Interviewer: The target is RelE, an addiction module toxin from Bacteroidota, and its sequence is MNVEIVISDNFRREAKKYLKKFRSLKEELAAFQESLLINPKQGVRITESVFKVRLSSKSKGKGKSGGFRIITYVVEVIEDENNHLQTVVTLLSIYDKSEISTLSDSEIKALIDDLEAIEGEETDDV
The binder is a 94-residue minibinder, and its starting sequence is SLEAMAERFKEELREAAKQGPKKALKVFIKKLNKLILMGFRNPAKADRLMDIGAELNVVTLEAMKENGASEEDLQKARGIYGRFLELMEKAKAQ

Backbone model:
Amino acid sequence: MNVEIVISDNFRREAKKYLKKFRSLKEELAAFQESLLINPKQGVRITESVFKVRLSSKSKGKGKSGGFRIITYVVEVIEDENNHLQTVVTLLSIYDKSEISTLSDSEIKALIDDLEAIEGEETDDV
Amino acid sequence: SLEAMAERFKEELREAAKQGPKKALKVFIKKLNKLILMGFRNPAKADRLMDIGAELNVVTLEAMKENGASEEDLQKARGIYGRFLELMEKAKAQ
């Protein structure tokens, strides 16, 4: 199974603030990314292509904090000239469950739309 | 604009074909995958993106032939395009 992981600008911004605050998160995110190579559709399916994954963190401790949530967007594309498929997992958002209970469908849609805007932005001017 | 993007992709495909059939196939996959991802993100554009994909297919096959690609390599390009159509139909149907 060939899996590519893509980190969205939104995810990068959100993760940056948490990485400063929660020392163990860097390793926990790295382990999470490795797990996606084996199981790209993990967590709770929200829509056909969108999943919500719980990420526990040693730096947050246990109890009612609830850890982090990661929103992933999963699409299949062409792997190579042999017509096999590749799975593309985009990390859309990471949030602290104690600060945000969940993201709405419209918020997730907006994050997906941002991906298209970035890729389709090139014009003849460049 | 999608038109400007399509013209850039065609030129990249022509240039890739001059570097050999493996490079042409690699770039063709990359460009078709961008269209696939755009279609899943915005299904309303799927028909237009499929039209662009058809234009890229014609350009790729033509450029590969002009640069001496084998029939085996051309068949690989046609298979890639067939897979693109399948995935774009899925994007349109969601």
What kind of evidence is there?

Designer: Structures and outcomes alike are computed; no change in binding here has been measured. Whether any of these designs binds in reality is unknown.

Interviewer: Where does the binder sit?

Designer: Mostly on a greasy strand of the target, V75, V77 and I78, with V88 and L85 close by. The binder's helix 2 lies over it, using I29, N33, I36, L37 and F40. Helix 4 adds I80, R83 and L87 near the target's loop at E81 and N83. Acidic target residues ring the patch: D80, E81, E116, E119 and E122. The binder's R8 pairs with E122, and its R41 with E119.

Interviewer: Trial 1 is E12Q+L37F. What do the old residues touch?

Designer: E12, on helix 1, has no lasting contact with the target. L37, on helix 2, rests on V75 and V77. The pair comes out ahead in the prediction, so both mutations enter the working design. F37 keeps both valines and adds V88, probably because an aromatic ring covers more greasy surface. Since the two mutations arrive together, neither can claim the gain.

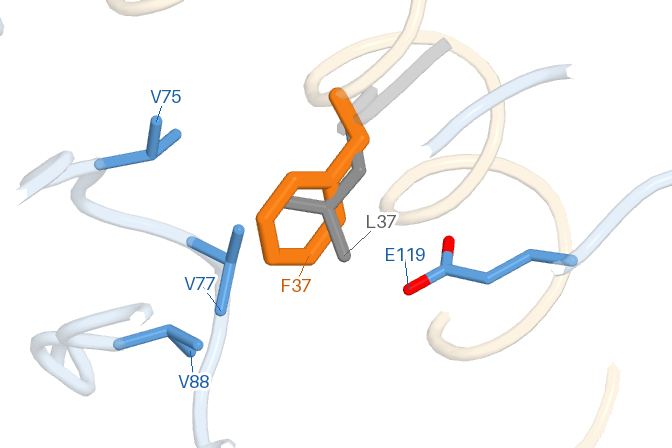
L37F, with the old side chain in gray, the new one in orange and target residues V75, V77, V88 and E119 in blue. These views use one predicted model apiece and draw its polar contacts as dashes; the description keeps to bonds found in a majority of the models.

Interviewer: Trial 2 is I29K, alone. What does I29 do?

Designer: It sits on helix 2, against the target's I78 and D80. With lysine there, the design scores far below the working design in the prediction, and I29 stays. K29 still touches I78 and hydrogen-bonds to the backbone of E79, but it loses D80. A charged side chain is likely a poor trade for a greasy one beside I78, even with a new hydrogen bond.

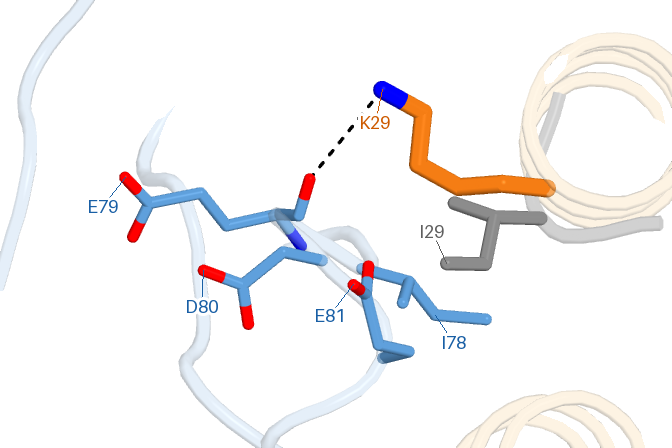
I29K beside target residues I78, E79, D80 and E81.

Interviewer: Trial 3 is K23I+N33I, both on helix 2. What is being replaced?

Designer: K23 lies against the target's V126. N33 covers V77 and I78, and its side chain also hydrogen-bonds to the backbone of I78. The double mutant is a much poorer predicted binder and is dropped. The model doesn't settle on a placement for it, so there are no new contacts to read. Isoleucine can't make N33's side-chain hydrogen bond, which may matter, but the trial doesn't separate the two mutations.

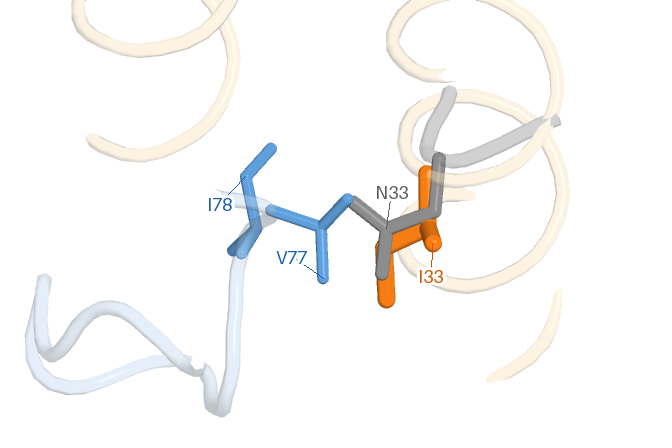
N33I laid onto the earlier design's pose, near target residues V77 and I78.

Interviewer: Trial 4 is I29Q+F37Y.

Designer: I29 touches I78 and D80; F37 touches V75, V77 and V88. Predicted binding is reduced, plainly though not drastically, and neither mutation is kept. Q29 holds both of its neighbors and gains a hydrogen bond to the backbone of I78. Y37 keeps V75 and V77 but loses V88. Both new side chains are more polar, which probably suits this greasy patch less well; which one costs more is unclear.

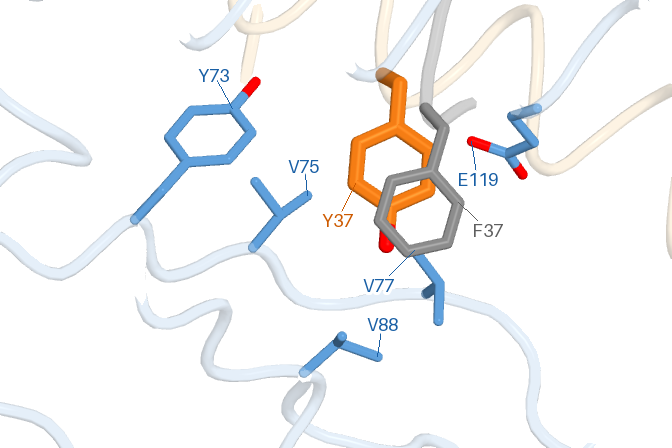
F37Y with target residues Y73, V75, V77, V88 and E119.

Interviewer: Trial 5 is I36R+F37I, neighbors on helix 2. What do they cover?

Designer: I36 sits on the target's I78, and F37 on V75, V77 and V88. The pair scores far below the working design in the prediction, which therefore stands. Again the model finds no dependable placement. The likeliest trouble is R36, which brings a positive charge to a greasy surface, though the loss of the ring at 37 could contribute.

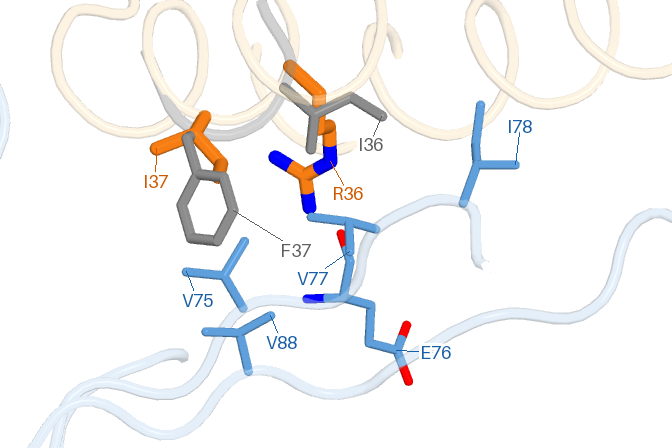
I36R and F37I near target residues V75, E76, V77, I78 and V88.

Interviewer: Trial 6 is I36G, by itself.

Designer: So I36's contact with I78 is what's at stake. Predicted binding is greatly reduced, and I36 stays. G36 has no lasting contact with the target, and F37 loses V88 as well. Glycine has no side chain, so the greasy contact at I78 simply goes. It may also loosen the helix.

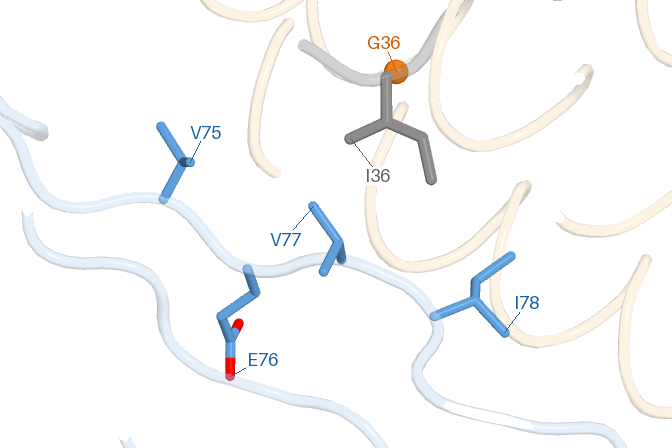
I36G near target residues V75, E76, V77 and I78.

Interviewer: Trial 7 is F40H+A91I. Where are those?

Designer: F40 is on helix 2, against the target's V75. A91 is on helix 4 and has no lasting contact. Together they make a better predicted binder, and both join the working design. H40 still covers V75 and now hydrogen-bonds to S49, while I91 touches nothing steadily. Histidine can be both ring and hydrogen-bonding partner, which may help, but the credit can't be divided.

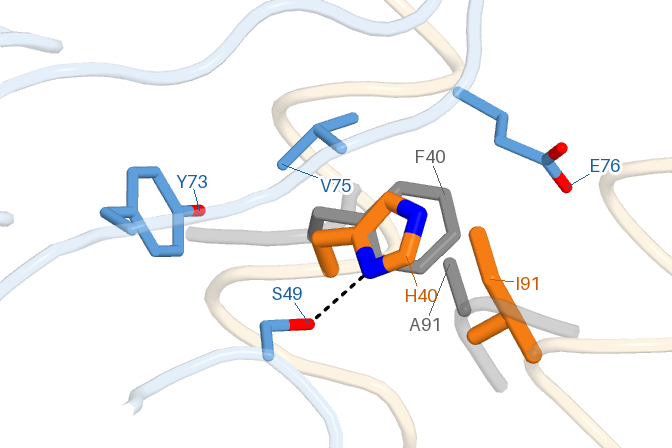
F40H and A91I, with target residues S49, Y73, V75 and E76.

Interviewer: Trial 8 is R41Y+I80R. What do R41 and I80 hold?

Designer: R41, on helix 2, forms salt bridges with the target's D113 and E116, though it also lies near the like-charged K109. I80, on helix 4, rests on I78 and E81. The double mutant comes out far behind in the prediction and is not carried forward. Y41 reaches K109, I112 and D113, and R80 hydrogen-bonds to N83 and to the backbone of N82. New hydrogen bonds don't seem to repay the lost positive charge at 41 and greasy contact at 80.

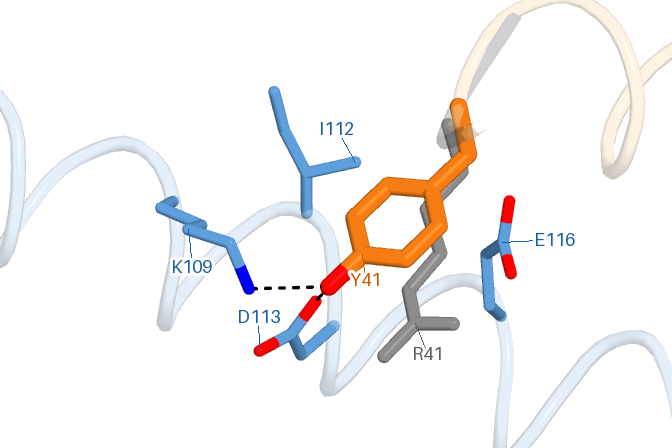
R41Y with target residues K109, I112, D113 and E116.

Interviewer: Trial 9 is F84W+Q94R.

Designer: F84, on helix 4, only grazes the target's I78. Q94, in the end loop, lies against E48. Predicted binding is essentially unchanged, so the working design stays as it is. W84 meets I78 more fully, and R94 adds a hydrogen bond to S49. Against that, K90's salt bridge with E76 disappears and L32 leaves I78. Gains and losses may roughly cancel.

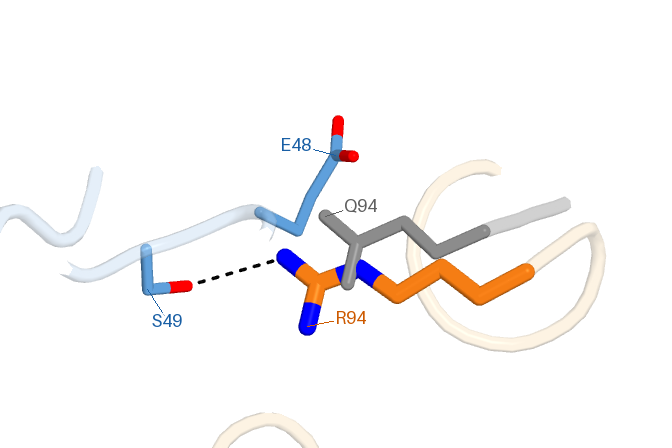
Q94R beside target residues E48 and S49.

Interviewer: Trial 10 is R41F+L87M. What does L87 touch?

Designer: L87, on helix 4, covers the target's E76, V77 and L85. R41 has its salt bridges with D113 and E116. The pair is a far poorer predicted binder, and both old residues remain. M87 keeps all three of L87's contacts, whereas F41 sits on K109 and I112 and has no charge to offer the acids. That points toward the change at 41, without proving it.

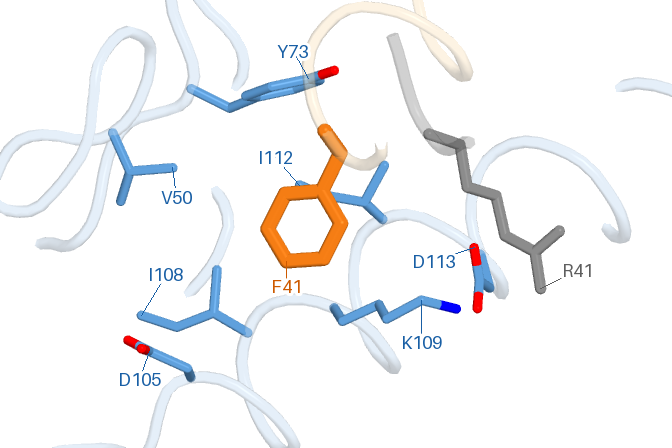
R41F with target residues V50, Y73, D105, I108, K109, I112 and D113.

Interviewer: Trial 11 is N33M+K90R.

Designer: N33 has its contacts with V77 and I78 and the hydrogen bond to I78's backbone. K90, on helix 4, forms a salt bridge with the target's E76. Predicted binding falls a long way, and the mutations are dropped. The model gives no reliable placement. Arginine keeps the charge at 90, so the loss of N33's polar group is the likelier problem, but only as an inference.

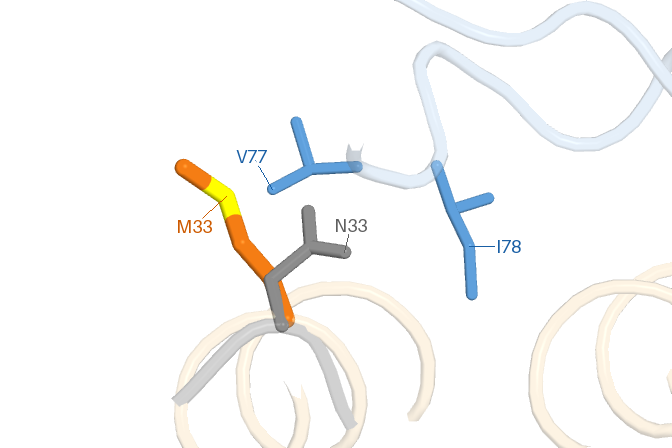
N33M laid onto the earlier design's pose, near target residues V77 and I78.

Interviewer: Trial 12 is I29H+N33F.

Designer: Both face the strand from helix 2: I29 on I78 and D80, N33 on V77 and I78 with its hydrogen bond. This one scores far below the working design in the prediction, which doesn't change. No trustworthy placement emerges here either. One mutation puts a polar ring where a greasy chain was; the other puts a greasy ring where a polar group was. Either could be at fault.

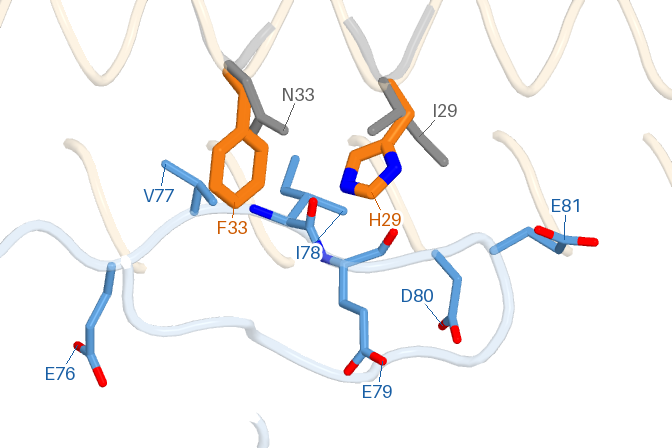
N33F and I29H laid onto the earlier design's pose, near target residues E76, V77, I78, E79, D80 and E81.

Interviewer: Trial 13 is L25F, alone.

Designer: L25, on helix 2, rests on the target's E81. The mutant comes out ahead in the prediction, and F25 joins the working design. Because it is a single mutation, the gain belongs to it. The contacts don't really explain it: F25 still lists only E81, and R41 even loses its salt bridge with D113. Perhaps the larger side chain simply buries more surface.

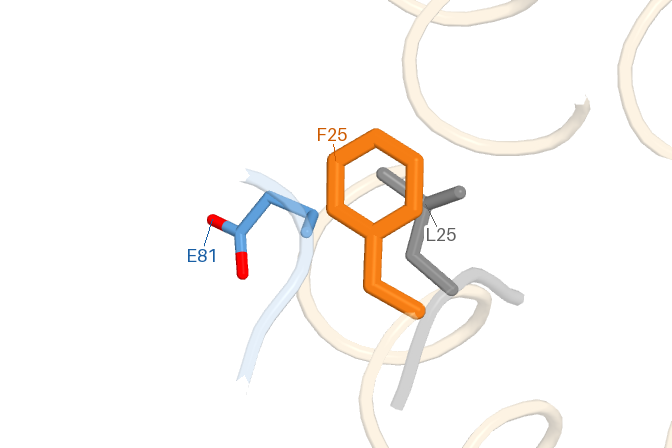
L25F beside target residue E81.

Interviewer: Trial 14 is K30R. What is K30's partner?

Designer: The target's D125, through a salt bridge from helix 2. Predicted binding barely moves, and K30 stays. R30 makes no lasting contact in the model, while R41 regains its salt bridge with D113. Arginine has the same positive charge, so it may still suit this acidic stretch without a fixed partner.

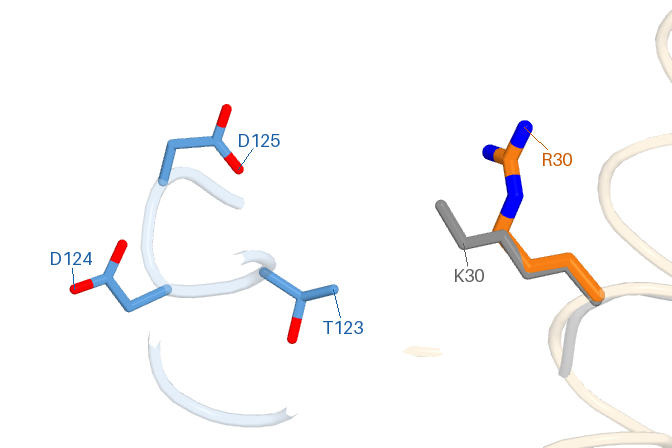
K30R near target residues T123, D124 and D125.

Interviewer: Trial 15 is F25Y+N33T.

Designer: F25 sits on E81; N33 has V77, I78 and the backbone hydrogen bond. The double mutant is a much poorer predicted binder, and the working design holds. Y25 hydrogen-bonds to the backbone of E81. T33 keeps only V77, losing I78 entirely, and I29 comes away from I78 too. Threonine is polar but shorter than asparagine, so it may not reach. Y25 can't be cleared, though.

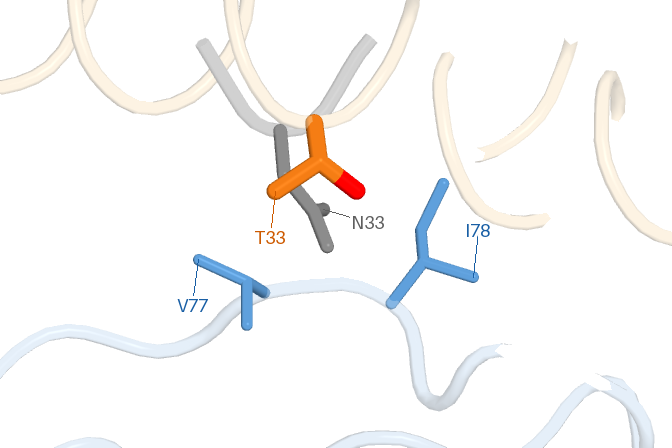
N33T near target residues V77 and I78.

Interviewer: Trial 16 is L32E, alone.

Designer: L32, on helix 2, touches the target's I78. Swapping it leaves predicted binding about level, and L32 is retained. E32 merely grazes I78. Position 32 is probably a minor contributor, since even a charged residue costs little there.

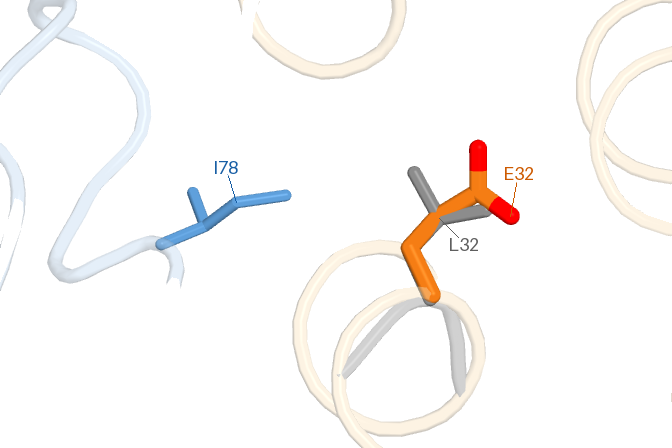
L32E beside target residue I78.

Interviewer: Trial 17 is N33T+R41E.

Designer: N33's role is as before. R41 now lies on I112 and E116 and keeps a salt bridge with E116. The pair comes out far behind in the prediction and goes no further. The model offers no firm placement. E41 would set a negative charge against an acidic residue, a likely source of repulsion, but T33 is in the mix as well.

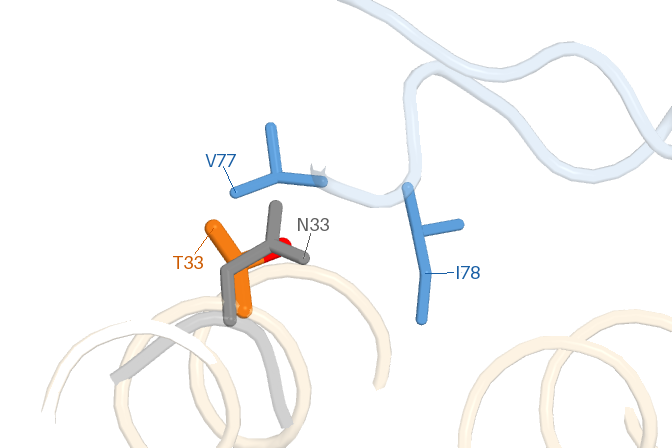
N33T laid onto the earlier design's pose, near target residues V77 and I78.

Interviewer: Trial 18 is Q12D+I29H.

Designer: Q12, on helix 1, just brushes D124 and D125, and I29 covers I78 and D80. Predicted binding is sharply reduced, and both mutations are left out. D12 touches nothing steadily. H29 keeps I78 and D80 and adds hydrogen bonds to the backbones of I78 and E79, yet F37 loses V88. A negative charge near acidic residues and a more polar side chain at 29 both look unhelpful; their shares are unknown.

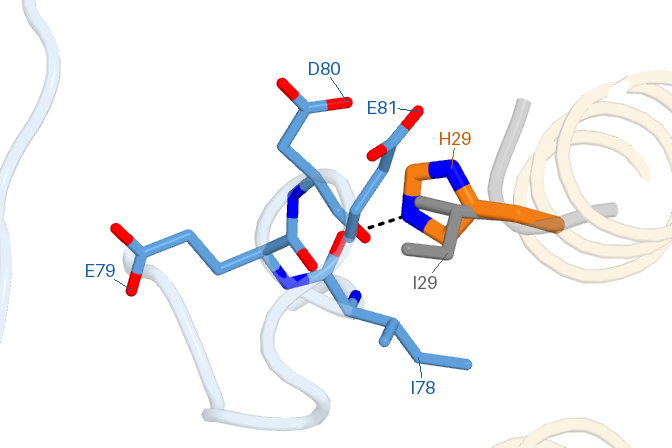
I29H with target residues I78, E79, D80 and E81.

Interviewer: Trial 19 is Q12M+K30L.

Designer: Q12 brushes D124 and D125; K30 has its salt bridge with D125. The pair scores far below the working design in the prediction and is rejected. Neither M12 nor L30 makes a lasting contact. Leucine removes the positive charge that arginine kept in trial 14, which may be what hurts, though M12 could share the blame.

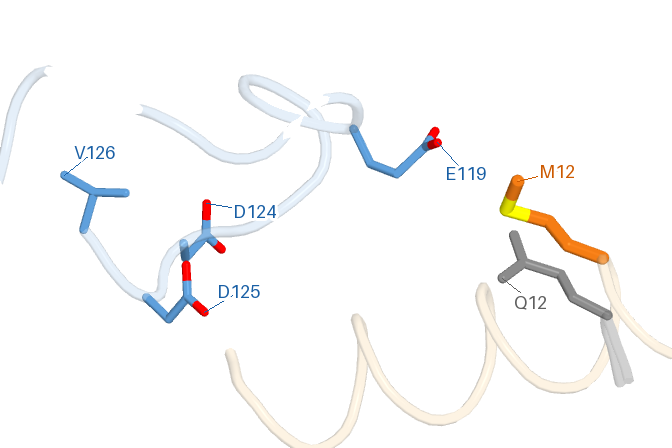
Q12M near target residues E119, D124, D125 and V126.

Interviewer: Which design stands at the end?

Designer: The one from trial 13, carrying E12Q, L25F, L37F, F40H and A91I. It is a far better predicted binder than the start, and its sequence is SLEAMAERFKEQLREAAKQGPKKAFKVFIKKLNKLIFMGHRNPAKADRLMDIGAELNVVTLEAMKENGASEEDLQKARGIYGRFLELMEKIKAQ

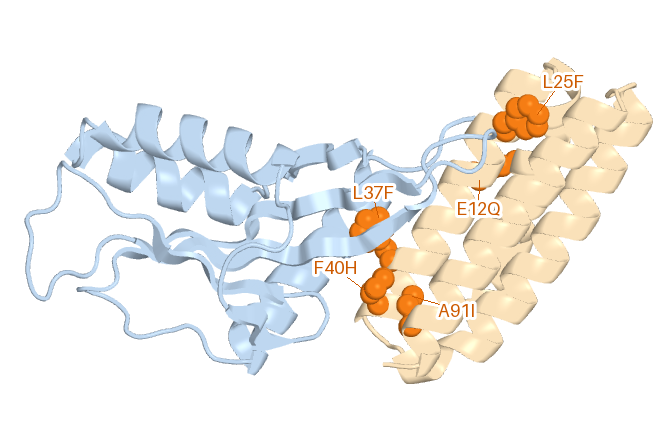
The whole final complex, target pale blue and binder pale orange, with the side chains that differ from the start as orange spheres.

Interviewer: What does this target want from a binder?

Designer: The predictions favor a greasy helix face over V75, V77, I78 and V88. At 36, keep isoleucine: glycine alone does great harm, and arginine fails in a pair. At 29, keep it too: lysine alone is costly, and glutamine and histidine fall behind in pairs despite their hydrogen bonds. At 37, phenylalanine looks best, with leucine, tyrosine and isoleucine all behind it, though always alongside another mutation.

Interviewer: And the polar positions?

Designer: Keep asparagine at 33. Isoleucine, methionine, phenylalanine and threonine all do far worse there, but never alone, so the case is strong rather than closed. At 41, keep arginine facing E116; tyrosine, phenylalanine and glutamate all fail in pairs. At 30, a positive charge seems enough, since arginine matches lysine.

Interviewer: Where is there room to move?

Designer: Position 25 gains from phenylalanine on its own, and 32 tolerates glutamate. Histidine at 40 arrives with A91I, so its value is less certain, and the final model shows it on V75 without the S49 hydrogen bond. Above all, avoid trading greasy contact on the strand for an extra hydrogen bond, and avoid adding negative charge near the target's acids.